# Tuning a minibinder against acyl-coenzyme A thioesterase 13

The starting design is a 71-residue minibinder that lays a four-stranded sheet against its target, acyl-coenzyme A thioesterase 13 from Chromadorea. Every structure and outcome here is computed, and none has been measured.

Target sequence: MASKYMQLAKEIVKNFGNKGNFAGVAGAGNCRAIHAEEGNIRVEFEVEKDQTNHFETLHGGCTATLIDNYTTAALLLTKQARPGVSVDLHVTYLSAAKIGETLVLDSTVTKQGRTLAFTKAELYRKRDNVMIATGVHTKAFPAMKKSE

Starting binder: DRYYRRLFRRKFREVFGDDADDSQIKSVSFESPAIVIVEAVLPNPDDPDDPLEYKLVIDYDHNLIVIWPTN

A model of the two together, with the target as the first chain:
């Protein structure tokens, strides 16, 4: 049911804000989940000063970090629910986003196999649907080592 | 491991509002040094032969410690 995935999505967003090297710095915990279903999470946020370069536009490194985190979140919203390890993260930057603008980040699992998963993300401005960036993120699922 | 059992029980209480003192850790698996998957069970009051199953996912690279039911 969509409500079960939405509850997990809200927990994931909260976790991104608790403590971390880049997730907290990038503002991943300040997003609001607006849709969640199996293999898909959509969040929105306002661009804040801490996320911007000195031109007060969203920093490309912040965009990449948000895409990394939220494509991983989309994988947790699957039956397999393994975060995996990154193989490739490719971001295409299309337009600037300014401080105070509301953006939507829509992250989707496009294919999941036993050893690899393929994900995508679209980051767009809510006001006019202008695409800010797109991303693809390939994850691997190495053999797990069990503890007794 | 005592550490992962305590973490599971603490996280269970945070998310579900109940204690998990009767829980049993079924496995602790490492996907990488930074990614740990914990599987646990709790007694099912509706069917003792069908325990409630939970997964705890820890991903330190993404600041994730999340728990949810799997059955």
């Amino acid at each position: 049911m969509a409500s079960k995935y939405m509850q997990l999505a809200k927990e994931i967003v909260k976790n991104f804000g608790n403590k971390g090297n880049f997730a907290g710095v990038a503002g991943a915990g300040n997003c609001r989940a607006i849709h969640a279903e199996e293999g898909n999470i959509r969040v929105e946020f306002e661009v804040e000063k801490d996320q911007t370069n000195h031109f007060e536009t969203l920093h490309g490194g912040c965009t990449a970090t948000l895409i990394d985190n939220y494509t991983t979140a989309a994988l947790l919203l699957t039956k397999q629910a393994r975060p995996g390890v990154s193989v490739d993260l490719h971001v295409t930057y299309l337009s600037a986003a300014k401080i105070g603008e509301t953006l939507v980040l829509d992250s989707t699992v496009t294919k999941q196999g036993r050893t690899l998963a393929f994900t995508k993300a679209e980051l767009y401005r809510k006001r006019d649907n202008v695409m800010i960036a797109t991303g693809v993120h390939t994850k691997a699922f190495p053999a797990m080592k069990k503890s007794e | 491991d005592r550490y992962y059992r305590r973490l599971f029980r603490r996280k269970f209480r945070e998310v579900f509002g109940d204690d998990a003192d009767d829980s049993q850790i079924k496995s602790v698996s490492f996907e990488s040094p930074a990614i740990v998957i914990v599987e646990a069970v709790l007694p099912n009051p509706d069917d003792p032969d069908d325990p409630l199953e939970y997964k705890l996912v820890i991903d330190y690279d993404h600041n994730l410690i999340v728990i949810w039911p799997t059955n």

The binder's first strand pairs with the target's tail at Lys145 and Ser147. Its middle strands cover the target loop around Pro83, and its fourth strand follows the target helix bearing Leu8, Glu11, Ile12 and Asn15. Each mutant is compared with the baseline, the best design so far.

## 1. S29W/D59Q

Q: Binder Ser29 rests on target Met144, and binder Asp59 on target Pro83. Which is predicted to bind more strongly, S29W/D59Q or the baseline?

A: The baseline, by far. The mutant has no reliable pose to inspect. Both side chains grow, so crowding is plausible, but either could be responsible.

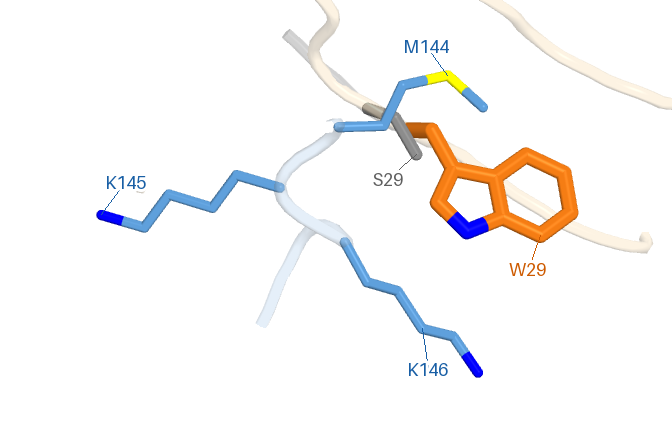
S29W beside target Met144, Lys145 and Lys146, with the old side chain gray, the new one orange and target residues blue. Dashes in these pictures mark polar contacts in a single prediction; the description keeps to bonds found in a majority of the models.

## 2. D1V/D59E

Q: Binder Asp1 grazes target Ser147, while Asp59, on the third strand, meets target Pro83. Would D1V/D59E be a step backward?

A: Yes, predicted binding worsens greatly, and the binder's placement is uncertain. Both mutants that lengthen residue 59 fare badly, hinting at limited room, though neither isolates that change.

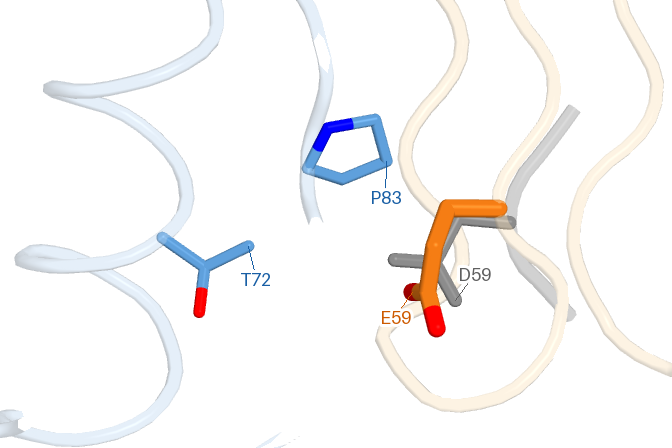
D59E with target Thr72 and Pro83.

## 3. V57L/N63K

Q: Binder Val57 sits against target Leu76 and Pro83, and binder Asn63 brushes the target around Asn15 and Asn21. Is V57L/N63K enhancing, neutral or detrimental?

A: Strongly detrimental to modelled affinity. No trustworthy arrangement emerges, so it is only a guess that the larger leucine or the long, charged lysine fits poorly.

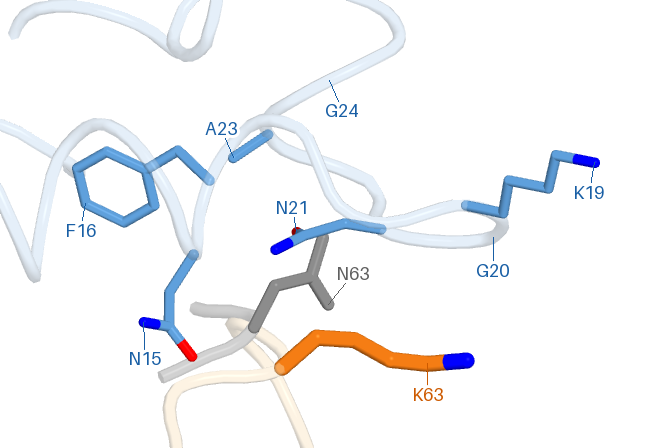
N63K among target Asn15, Phe16, Gly20, Asn21 and Ala23.

## 4. E31P/I35Q

Q: Binder Glu31 forms a salt bridge with target Arg82 and a hydrogen bond to the target's Gly84 backbone. Binder Ile35 touches target Pro83. Is E31P/I35Q worse than the baseline?

A: Yes, it is predicted to be worse, with no dependable pose. Proline cannot form the salt bridge and often distorts strands, although the glutamine may also contribute.

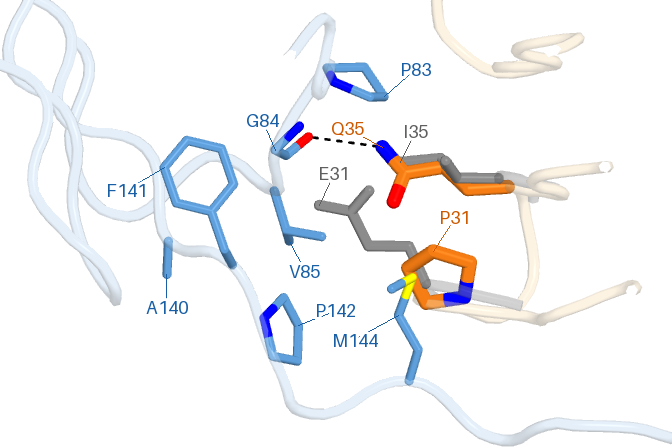
E31P and I35Q near target Pro83, Gly84, Pro142 and Met144.

## 5. V15K/W68T

Q: Val15, on the binder's helix, scarcely reaches target Glu11. Trp68, on its fourth strand, lies against target Leu8 and Ala81. Would V15K/W68T strengthen binding?

A: Yes, predicted binding gets stronger, and this mutant becomes the baseline. Lys15 takes over the salt bridge to target Glu11 from binder Lys11, while Thr68 keeps both of tryptophan's partners. Better charge pairing, reduced bulk or both could explain the gain.

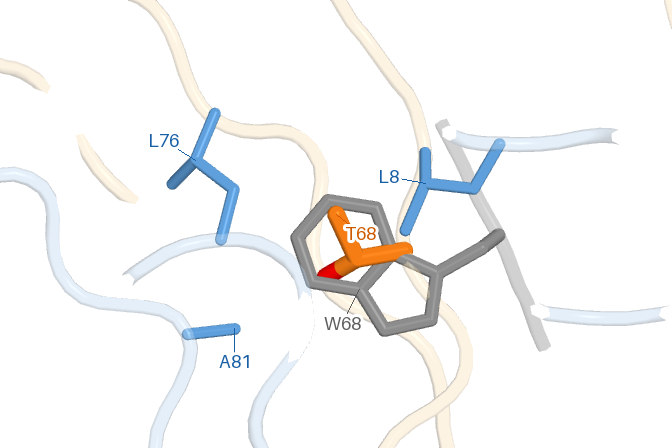
W68T with target Leu8, Leu76 and Ala81.

## 6. Q24D/F30Y

Q: On the binder's first strand, Gln24 has no lasting target contact, and Phe30 pairs backbone to backbone with target Lys145. True or false: Q24D/F30Y costs some binding.

A: False; computed binding is retained, and the baseline stays. Asp24 also finds no partner, while Tyr30 keeps the pairing and adds contact with target Ser147. A backbone bond probably tolerates such a similar side chain.

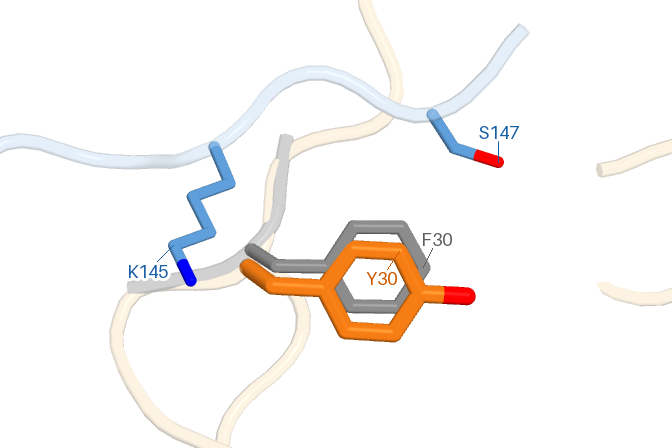
F30Y beside target Lys145 and Ser147.

## 7. L64E/P69Y

Q: On the binder's fourth strand, Leu64 nestles against target Ile12, Phe16 and Leu76, and Pro69 touches target Lys4. Which binds more strongly, L64E/P69Y or the baseline?

A: Neither; the predictions look equivalent, so the baseline stands. Glu64 loses target Phe16 but hydrogen-bonds to target Asn15, and Tyr69 gains a backbone hydrogen bond with target Lys4. These may offset packing lost at binder Val66 and Thr68.

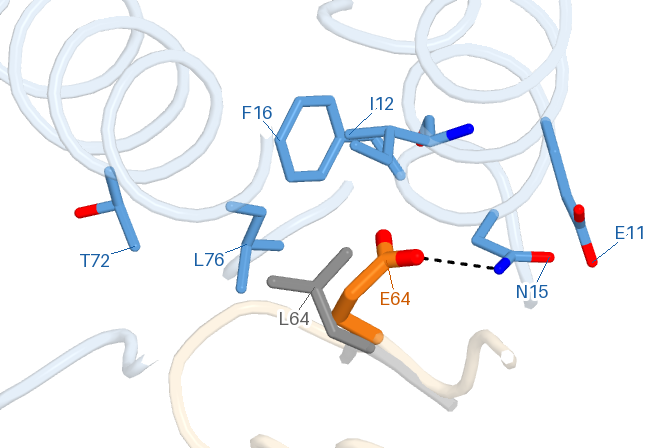
L64E among target Ile12, Asn15, Phe16 and Leu76.

## 8. V28D/E31D

Q: Binder Val28 pairs with the backbone of target Ser147, and binder Glu31 lies across target Arg82, Pro142 and Met144. Would V28D/E31D be a step backward?

A: Yes, modelled binding worsens. Asp28 hydrogen-bonds to target Ser147 but loses the backbone pairing, while Asp31 keeps the salt bridge without the packing. Aspartate's short reach and weak preference for strands may both matter.

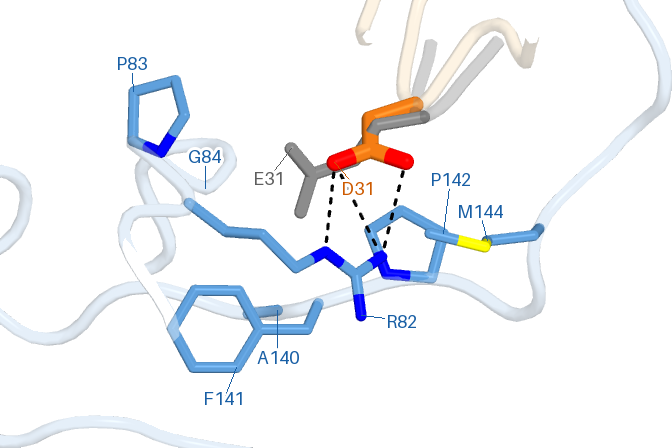
E31D with target Arg82, Gly84, Pro142 and Met144.

## 9. F30Y/T68S

Q: Binder Phe30 bonds to the backbone of target Lys145, and binder Thr68 contacts target Leu8 and Ala81. Is F30Y/T68S enhancing, neutral or detrimental?

A: Neutral in the prediction, so neither mutation is kept. Tyr30 again reaches target Ser147, while Ser68 holds target Leu8 but lets go of Ala81. Small gains and losses may cancel.

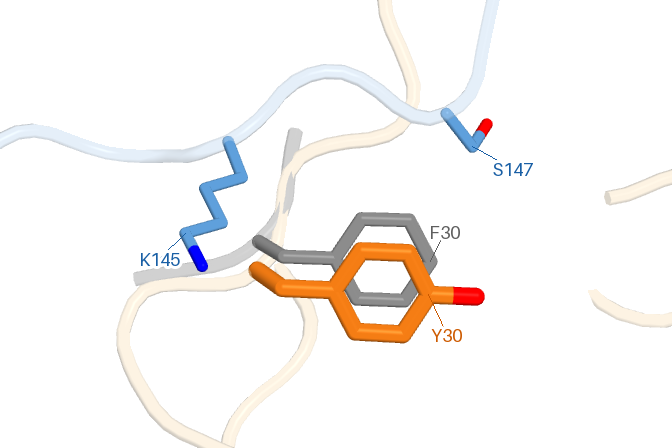
F30Y next to target Lys145 and Ser147.

## 10. F30R/N63G

Q: Binder Phe30 pairs with target Lys145. Binder Asn63 hydrogen-bonds to the backbones of target Asn15 and Asn18 and touches Asn21. Is F30R/N63G worse than the baseline?

A: No, it is predicted to bind better, and both mutations carry forward. Arg30 preserves the pairing, and Gly63 makes a backbone hydrogen bond to target Asn21. Glycine's flexibility may ease that approach, though its effect cannot be separated from arginine's.

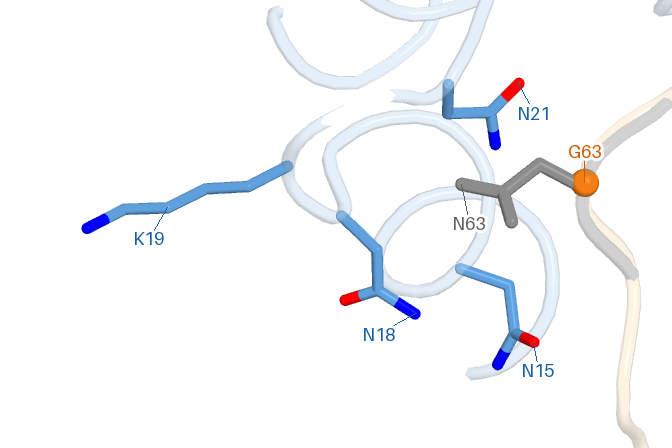
N63G near target Asn15, Asn18, Lys19 and Asn21.

## 11. D1Y/S29D

Q: Binder Asp1 and Ser29 lean on the target's tail, at Ser147 and Met144 respectively. If the binder carried D1Y/S29D, would binding get stronger?

A: No, it is expected to weaken. Tyr1 has no stable partner, and although Asp29 still touches target Met144, binder Ile37 no longer does. A charge beside methionine may be unfavorable, or the lost contact at binder position 1 may loosen the tail.

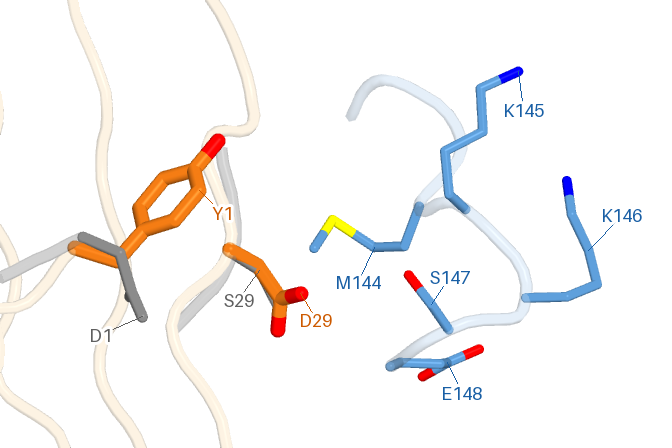
S29D and D1Y along the target from Met144 to Glu148.

## 12. V28S/H62F

Q: Binder Val28 pairs with target Ser147, and His62, in a binder loop, hydrogen-bonds to target Asp68 and Thr72. True or false: V28S/H62F costs some binding.

A: True, predicted binding drops. Ser28 loses the pairing and only skims the tail. Phe62 adds contact with target Phe16, but its ring cannot make histidine's hydrogen bonds. Either loss could account for the result.

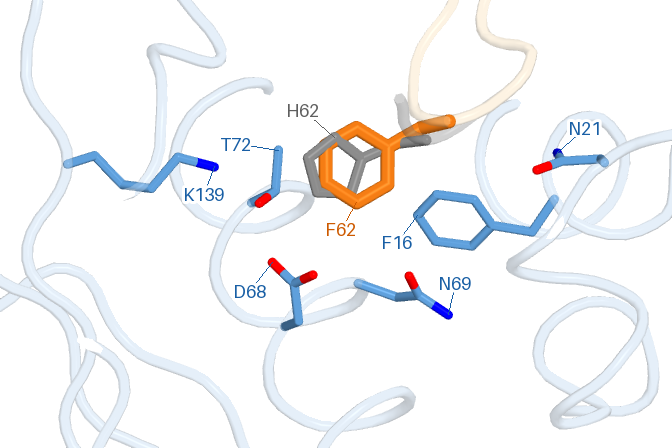
H62F among target Phe16, Asn21, Asp68, Asn69 and Thr72.

## 13. V41T/I65V

Q: Binder Val41, on the second strand, makes no consistent target contact, and binder Ile65 bonds to target Asn15 through its backbone. Which binds more strongly, V41T/I65V or the baseline?

A: Neither; they are computed to be about equal, and the baseline remains. Thr41 stays out of contact and Val65 keeps the bond, suggesting that neither side chain contributes much.

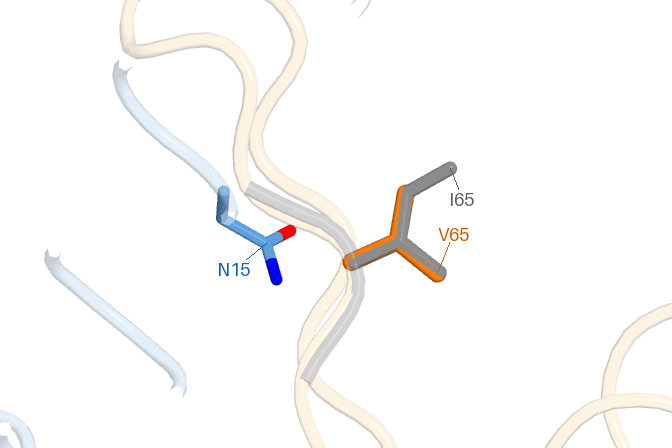
I65V beside target Asn15.

## 14. S29A/I67V

Q: Binder Ser29 meets target Met144, while binder Ile67 lightly brushes target Leu8 and Glu11. Would S29A/I67V be a step backward?

A: No, the prediction is more like standing still, and the baseline is unchanged. Ala29 touches target Met144 and Lys146, Val67 remains peripheral, and some fourth-strand packing disappears. Alanine seems small enough to stand in for serine.

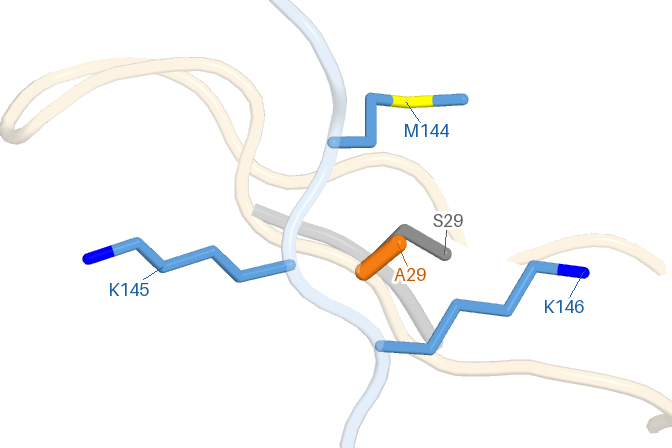
S29A with target Met144, Lys145 and Lys146.

## 15. R30K/G63V

Q: Binder Arg30 and Gly63 use their backbones to bond with target Lys145 and Asn21, respectively. Is R30K/G63V enhancing, neutral or detrimental?

A: Detrimental to predicted affinity. Lys30 retains its bond, whereas Val63 touches target Asn21 without one. That makes valine the likelier cause, perhaps because its branched side chain restricts the backbone.

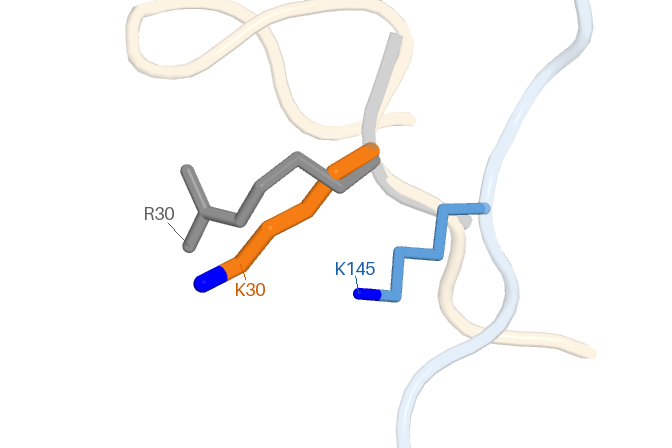
R30K beside target Lys145.

## 16. I35T/T68A

Q: Binder Ile35, on the second strand, covers target Pro83 and Gly84, and binder Thr68 rests on target Leu8 and Ala81. Is I35T/T68A worse than the baseline?

A: No, modelled binding is better, and both mutations are kept. Thr35 still meets target Pro83, while Ala68 only grazes the target. Elsewhere, binder Glu31 regains its hydrogen bond to target Gly84, and binder Val66 and Pro69 reach target Glu11 and Lys4. The mutated residues' own contacts do not explain the gain, but less bulk may let their neighbors settle.

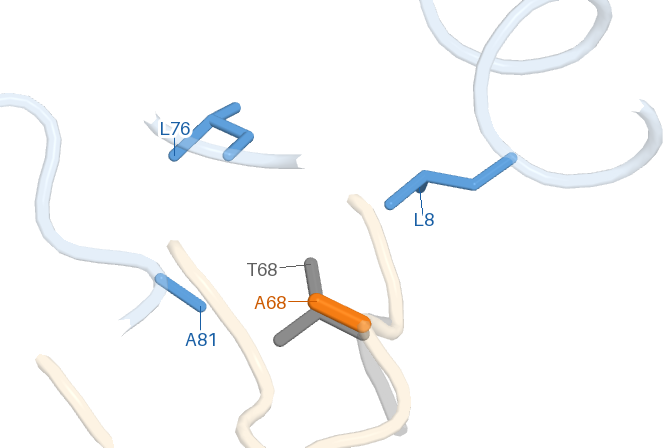
T68A with target Leu8, Leu76 and Ala81.

## What this target wants

The best design combines V15K/W68T, F30R/N63G and I35T/T68A, leaving alanine at position 68. It is predicted to bind far better than the start, with a confidently modelled interface.

Final binder: DRYYRRLFRRKFREKFGDDADDSQIKSVSRESPATVIVEAVLPNPDDPDDPLEYKLVIDYDHGLIVIAPTN

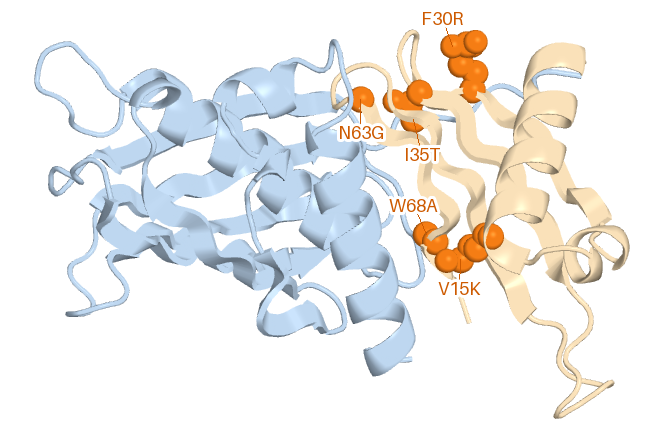
The final complex, with the target pale blue, the binder pale orange and side chains that differ from the start as orange spheres.

Because the mutations come in pairs, preferences at single positions are inferences. Along the target's tail, the predictions favor intact backbone pairing through binder positions 28 and 30. That suggests a strand-forming valine at 28 and a small, uncharged residue at 29, while position 30 accepts aromatic residues or arginine.

Around target Arg82 and Pro83, they favor binder Glu31, which supplies both charge and reach, alongside compact Thr35, Val57 and Asp59. Nearby, they favor binder His62 for hydrogen bonds to target Asp68 and Thr72, and binder Gly63 beside target Asn21. Against the target's first helix, the best design uses Lys15 for a salt bridge, Leu64 and Val66 for packing, and a small residue at 68. Glutamate appears tolerated at binder position 64.

The changes to avoid are those found in mutants with weaker predicted binding: longer side chains at binder positions 57 and 59, bulk or negative charge at 29, short polar residues at 28, proline or aspartate at 31, phenylalanine at 62, and lysine or valine at 63.